# Tuning a nanobody against an SMI1/KNR4 family protein

The target is an SMI1/KNR4 family protein from Ottowia, possibly a single domain of it. The site is largely helical and mixes hydrophobic side chains with polar and charged ones. All structures and outcomes here are computed predictions, and real binding may differ.

Target sequence: MTSPTLQSLIERLNQAPFILPNEQVIWAPRRATPEAIAQVENALGQPIAGALREFLLLRGGGGLKSLPLSGIDPLHPLARNRGSILGDTLHWRAHGMPGRYIAIQRDAADQAPLCLDAQGGSEPPVIRWASGQAQPVASGFIDFYAASLEPVFRQAGI

Starting nanobody sequence: QVQLVESGGGLVQAGGSLRLSCAASGRTSLINIVGWFRQAPGKERDIVAAIHWRDGRTYYADSVKGRFTISRDNAKNTVYLQMNSLKPEDTAVYYCNALSYKDIYDSPYYSWGQGTQVTVSS

Predicted starting complex, target first:
């Protein structure tokens, strides 16, 4: 069951290009499936839990063109391209990122990934990993996503 | 799919009023938001006003606040734009547009009308 707050955020986000025609929203072409998520979980050795899992099942990835989230394509769940959760996470693991973190934006503003902390419980927090340190960003995916979308919502009056 | 038909445009003197109508047909239960847009010659198409289909929340561009009112009649599946205190700068083709869903799990889509001309003379 998708969280009512997540559904509300996505509905509001879809309205933004309607009101602000220069804003673009680009969703992944396909929603993830439970089976595709399980394959990525097995490959990473970490669970994908909480509202991020709901987001992948609802939209698969993407969002604001300026702030796209890494995704899972059910036709190629183990793809390692930029923008795939597996590819983005393995990229940073090769650069020393601890295995507990799952990348959800490969290159955030300071060239450090935004990540879910997979060992942070059933609603895992969001952190930024930079040079051996995890910097807290949000207590969970919904709080992170709402905060990241707030400037666009304010500009559109939604 | 949703079809939109605009009506109510015309020639009007500055300071006058017009009421535009946007009649929706087809799968109107899937409409999320309806808006009026306008395009003046040589300019890009800009939003004028919008109304959320179910709860009636409204949005207005700054240039029309206080002069234009968007409303809807659910029984007729029609959205109205009441335009008061018209200025020559309001001259444009006005378009109705709807954002709709096929399914709550699918991407939304837009439906545009053909447009109606509004000309405001000084």
């Amino acid at each position: 069951m998708t969280s009512p707050t997540l559904q509300s955020l996505i509905e509001r986000l879809n309205q933004a290009p309607f009101i602000l025609p220069n804003e673009q929203v680009i969703w992944a072409p396909r929603r993830a499936t439970p089976e595709a998520i399980a394959q990525v979980e097995n490959a990473l050795g970490q669970p994908i839990a909480g509202a991020l899992r709901e987001f992948l099942l609802l939209r698969g990835g993407g969002g604001l063109k300026s702030l796209p989230l890494s995704g899972i394509d059910p036709l190629h769940p183990l793809a390692r391209n930029r923008g795939s959760i597996l590819g983005d996470t393995l990229h940073w693991r090769a650069h020393g990122m601890p295995g507990r973190y799952i990348a959800i934006q490969r290159d955030a503003a300071d060239q450090a990934p935004l990540c879910l902390d997979a060992q942070g419980g059933s609603e895992p927090p969001v952190i930024r990993w930079a040079s051996g340190q995890a910097q807290p960003v949000a207590s969970g995916f919904i709080d992170f996503y709402a905060a990241s979308l707030e400037p666009v919502f304010r500009q559109a009056g939604i | 799919q949703v079809q939109l038909v605009e009506s109510g445009g015309g020639l009007v003197q500055a300071g006058g009023s017009l009421r535009l109508s946007c009649a929706a047909s087809g799968r109107t239960s899937l409409i999320n938001i309806v808006g009026w847009f306008r395009q003046a010659p040589g300019k890009e198409r800009d939003i004028v006003a919008a109304i959320h289909w179910r709860d009636g929340r409204t949005y207005y561009a700054d240039s029309v606040k206080g002069r234009f009112t968007i409303s809807r009649d659910n029984a007729k599946n029609t959205v109205y734009l009441q335009m008061n205190s018209l200025k020559p700068e309001d001259t444009a083709v006005y378009y109705c547009n709807a954002l709709s869903y096929k399914d709550i799990y699918d991407s939304p889509y837009y439906s545009w009308g053909q447009g109606t001309q509004v000309t405001v003379s000084s």

In the starting model, the binder surrounds target F18 with I33 from CDR1, A50 from CDR2, N97, L99 and Y110 from CDR3, and framework residues F37 and I47. Other contacts reach target N14, Q15, I19, R31, L58 and R59. Each trial mutates the template, meaning the best design so far, and is compared with it.

## Trial 1: Y101G, Y105F, D106E

Should Y101G, Y105F and D106E be made, recognition of the target is predicted to deteriorate. In the template's CDR3, Y101 hydrogen-bonds to target N14, Y105 rests against target R31 and L58 with a backbone hydrogen bond to R59, and D106 grazes that same arginine.

The variant cannot be placed reliably, so its contacts are unknown. Glycine removes a hydrogen-bonding ring and may loosen the loop, but no single mutation can be blamed. The template stays.

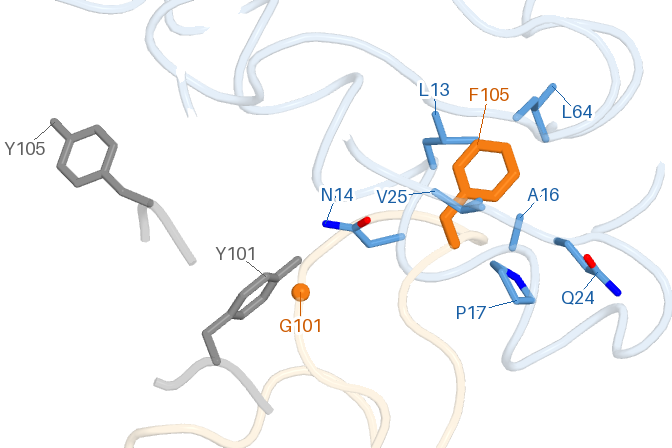
Y105F and Y101G near target N14, P17 and V25, with old side chains in gray, new ones in orange and target residues in blue. Here and below, any dashes link polar atoms that lie close in one sampled model; some don't hold up in repeat predictions, and the text doesn't count them.

## Trial 2: H52L, N97W, P108Y

With H52L, N97W and P108Y, predicted binding goes down. In the template, CDR2 residue H52 brushes target Q15, while CDR3 residues N97 and P108 lie against target F18 and N14, respectively.

No dependable pose emerges. Two bulky rings may crowd the interface, though their effects cannot be separated from that of the leucine. None of the three is kept.

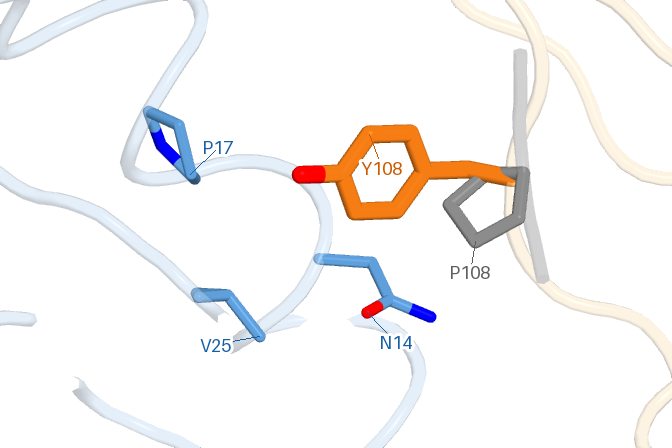
P108Y with target N14, P17 and V25.

## Trial 3: Y110G

Y110G is expected to be unfavorable for binding. This CDR3 tyrosine is one of the side chains around target F18, and without it the model finds no convincing placement. Glycine probably opens one wall of that enclosure and makes the backbone more flexible. The template retains Y110.

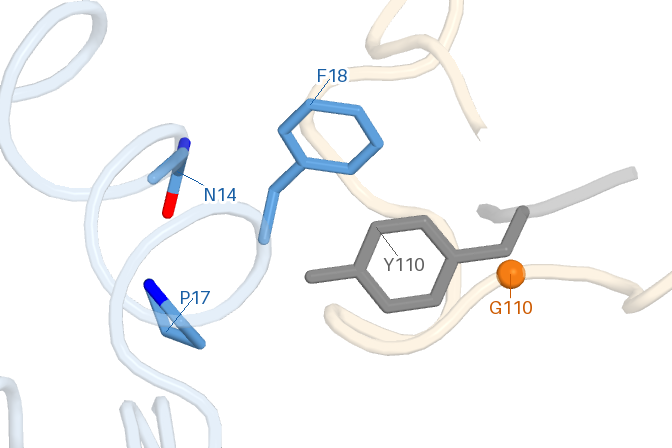
Y110G beside target N14, P17 and F18.

## Trial 4: I33G

Following I33G, the complex shows impaired binding in the model. CDR1 residue I33 also presses against target F18, and the variant's position is uncertain. Removing the branched hydrocarbon side chain likely leaves the target's ring less well buried. I33 stays.

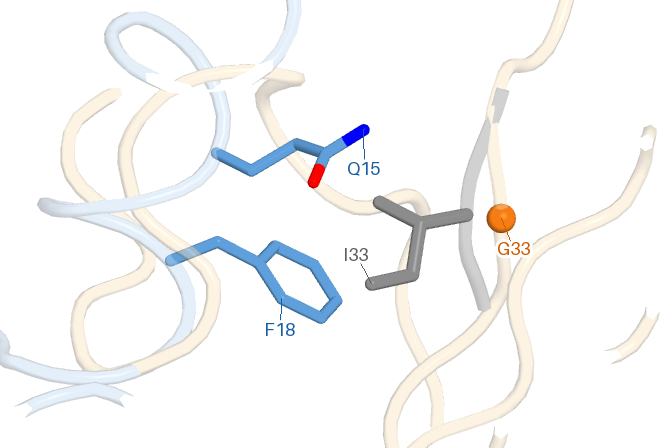
I33G beside target Q15 and F18.

## Trial 5: N97Y, D106F

The binder is changed by N97Y and D106F, and the predicted result is weaker binding. Before mutation, N97 contacts target F18 and D106 only skims target R59. The new contacts cannot be read with confidence.

Tyrosine may be too large at position 97, as tryptophan may be in trial 2, and phenylalanine removes a negative charge near an arginine. Either could matter, and both are dropped.

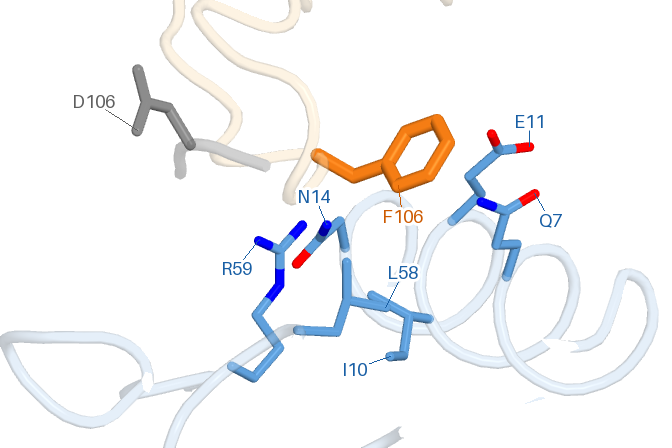
D106F with target I10, N14, L58 and R59.

## Trial 6: I33W, P108V

Should I33W and P108V be introduced, recognition is expected to worsen. They replace binder residues that touch target F18 and N14, respectively, and no trustworthy pose results. Tryptophan may overfill the space that glycine leaves empty, while valine lacks proline's backbone constraint. This pair cannot distinguish the two explanations, and the template is unchanged.

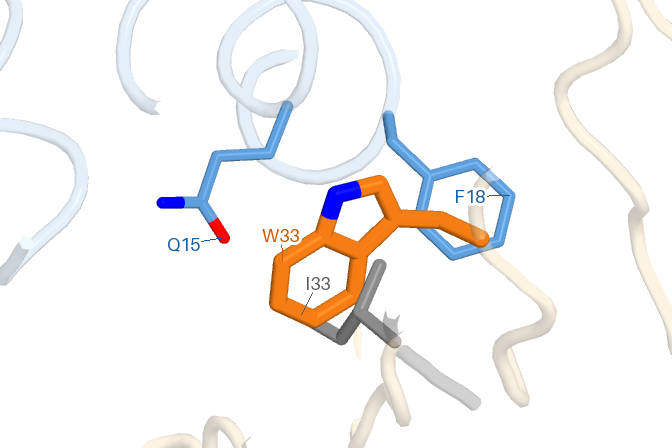
I33W beside target Q15 and F18.

## Trial 7: N32M, Y101T, P108K

With N32M, Y101T and P108K, computed binding goes down. In the template, CDR1 residue N32 hydrogen-bonds to target Q15, and Y101 and P108 both engage target N14.

The variant has no reliable placement. Methionine lacks asparagine's amide, threonine has far less reach than tyrosine, and lysine puts a flexible, charged chain in place of a compact ring. Any of these could contribute, and none is carried forward.

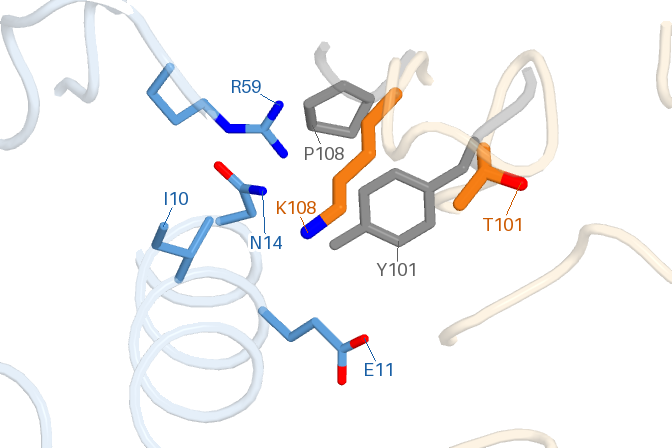
P108K and Y101T with target I10, E11, N14 and R59.

## Trial 8: I33A, Y101K, Y105N

The combination of I33A, Y101K and Y105N is predicted to be unfavorable for binding. It shortens a side chain that touches target F18 and removes two tyrosines, one bonded to target N14 and the other lying against target R31 and L58. Lost packing surface is a plausible cause, but the pose is too uncertain to confirm it. The starting design remains the template.

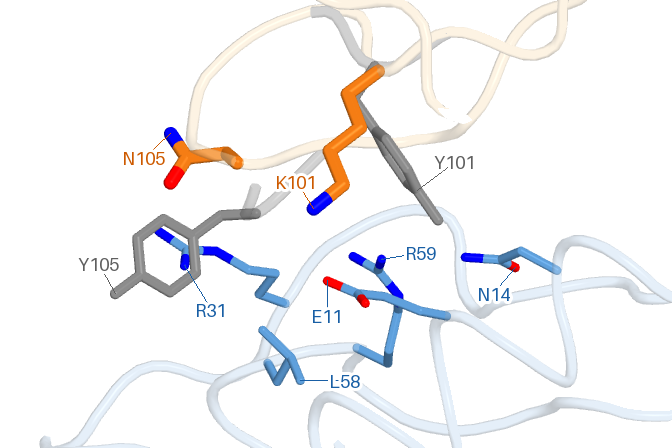
Y105N and Y101K with target N14, R31, L58 and R59.

## Trial 9: Y59S

Following Y59S, the complex shows about the same predicted binding. Binder Y59 in CDR2 leans on target I19, whereas serine makes no consistent contact.

Elsewhere, binder I33 gains contact with target Q15, I104 meets target E11, and S107 hydrogen-bonds to target R59. Binder N32 loses its bond to target Q15, and I47 leaves target F18. These shifts may offset each other, and the tyrosine appears dispensable here. With no clear gain, the template keeps it.

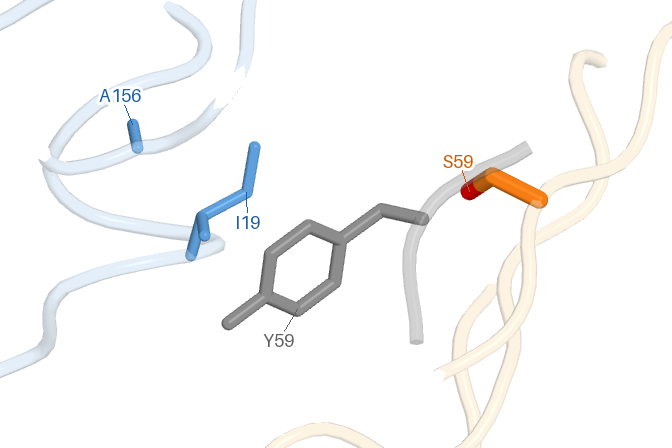
Y59S near target I19 and A156.

## Trial 10: P108A

The binder is changed by P108A, and what follows is a predicted impairment of binding. Proline sits against target N14, and the alanine variant cannot be positioned with confidence.

This trial isolates a position previously changed only alongside others. Since even a small replacement does worse, crowding alone is an unlikely explanation. The proline ring probably both supplies contact and shapes CDR3, and it stays.

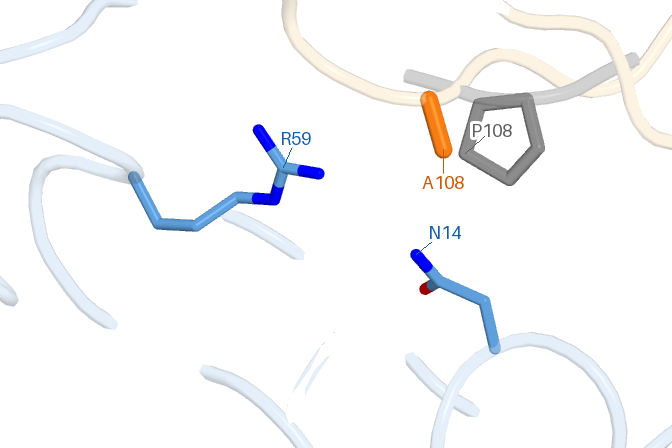
P108A with target N14 and R59.

## Trial 11: D106E, S107T

Should D106E and S107T be made, recognition of the target is predicted to improve. Binder E106 grazes target R59 just as the aspartate does. S107 lightly touches target W27 and R59, while T107 holds no steady contact.

These contacts do not explain the gain. D106E also appears in the poorer variant of trial 1, but neither mutation is tested alone. Both enter the new template.

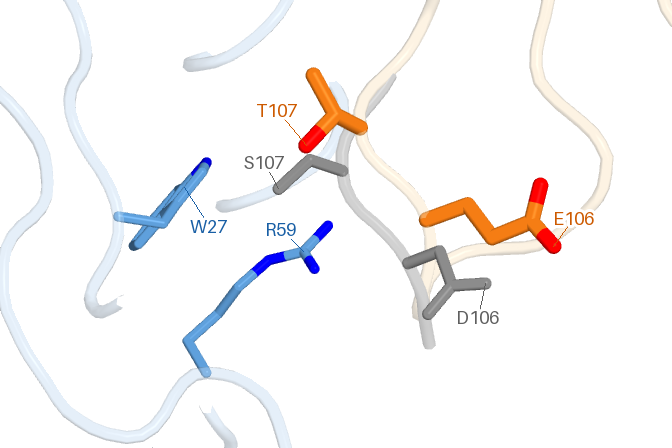
S107T and D106E near target W27 and R59.

## Trial 12: H52F

With H52F, predicted binding goes up sharply. Histidine at this CDR2 position only just reaches target Q15 and I158, whereas phenylalanine settles against both. Its nonpolar ring plausibly suits the isoleucine and the hydrocarbon stem of the glutamine better than a polar imidazole does.

Relative to the template, binder I33 also gains contact with target Q15, A50 contacts target F18 as it does in the starting design, and T107 forms a hydrogen bond to target R59. F52 joins the template.

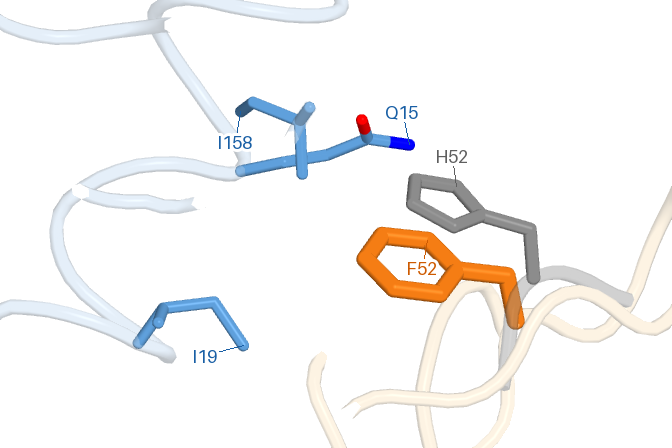
H52F with target Q15, I19 and I158.

## Trial 13: Y59P, Y105L

Y59P together with Y105L is unfavorable for modelled binding. Proline gives up the tyrosine's contact with target I19 and merely brushes target F18 and I158. Binder L105 keeps target L58, trades target R31 for Q7, and makes a backbone hydrogen bond to target R59.

The framework gains contacts, with F37 meeting target P17 and D46 touching target P21 and bonding to the backbone of target N22. However, binder N32 loses a hydrogen bond to target E11, I47 leaves target I19, and F52 leaves target I158. This suggests a shifted pose whose new contacts do not repay the losses. Neither mutation is kept.

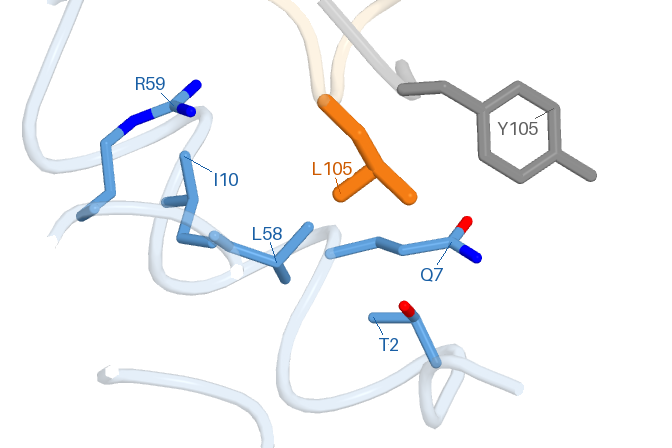
Y105L with target Q7, I10, L58 and R59.

## Trial 14: F52Y

Following F52Y, the complex is predicted to bind less well. Tyrosine still lies against target Q15 and I158, but the hydrogen bond from binder N32 to target E11 disappears. The added hydroxyl may be costly to bury or may nudge the neighboring loop. Together with the histidine result, this suggests a preference for a nonpolar ring, and F52 stays.

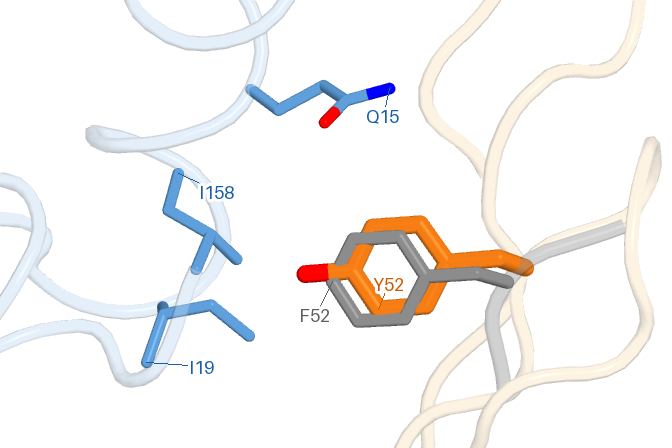
F52Y with target Q15, I19 and I158.

## Trial 15: L30I, S100A, I104L

The binder is changed by L30I, S100A and I104L, and enhanced binding is the predicted result. Positions 30 in CDR1 and 100 in CDR3 have no persistent target contact before or after. Binder L104 retains the isoleucine's contacts with target Q7 and E11 and its backbone hydrogen bond to target R59, but loses target I10 and L58. Binder Y101 also loses a hydrogen bond to target E11.

The contacts do not account for the improvement, which might come from loop shape. All three mutations are carried forward.

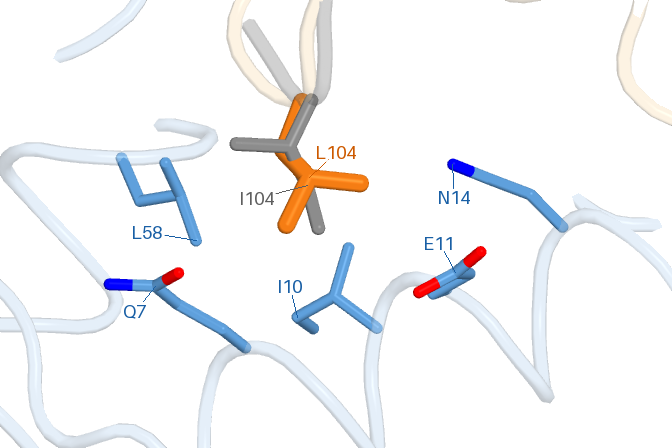
I104L with target Q7, I10, E11 and L58.

## The resulting design

The best design comes from trial 15. It carries L30I, H52F, S100A, I104L, D106E and S107T, and its predicted binding is far better than that of the start.

Final nanobody sequence: QVQLVESGGGLVQAGGSLRLSCAASGRTSIINIVGWFRQAPGKERDIVAAIFWRDGRTYYADSVKGRFTISRDNAKNTVYLQMNSLKPEDTAVYYCNALAYKDLYETPYYSWGQGTQVTVSS

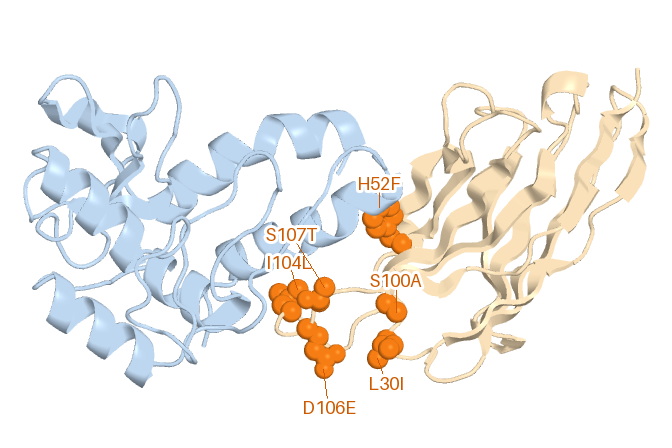
The whole final complex, with the target in pale blue, the binder in pale orange and side chains that differ from the start as orange spheres.

## What this target wants from a binder

The predictions favor a close, mostly hydrophobic enclosure for target F18, built from binder I33, F37, I47, A50, N97, L99 and Y110. Single mutations support keeping isoleucine at 33, tyrosine at 110 and, against target N14, proline at 108. The clearest gain comes from a nonpolar aromatic ring at 52, facing target Q15 and I158.

Around this core, the favored design supplies polar partners. Binder N32 hydrogen-bonds to target E11 and Q15, and R54 forms a salt bridge with target E11. Target R59 is held by binder T107 and by backbone hydrogen bonds with residues 104 to 106, while binder Y105 covers target R31 and L58.

The predictions disfavor glycine at 33 or 110, replacing P108, and a polar ring at 52. Bulky residues at 33 or 97 and nonaromatic ones at 105 also look risky, although that evidence comes only from combined mutations.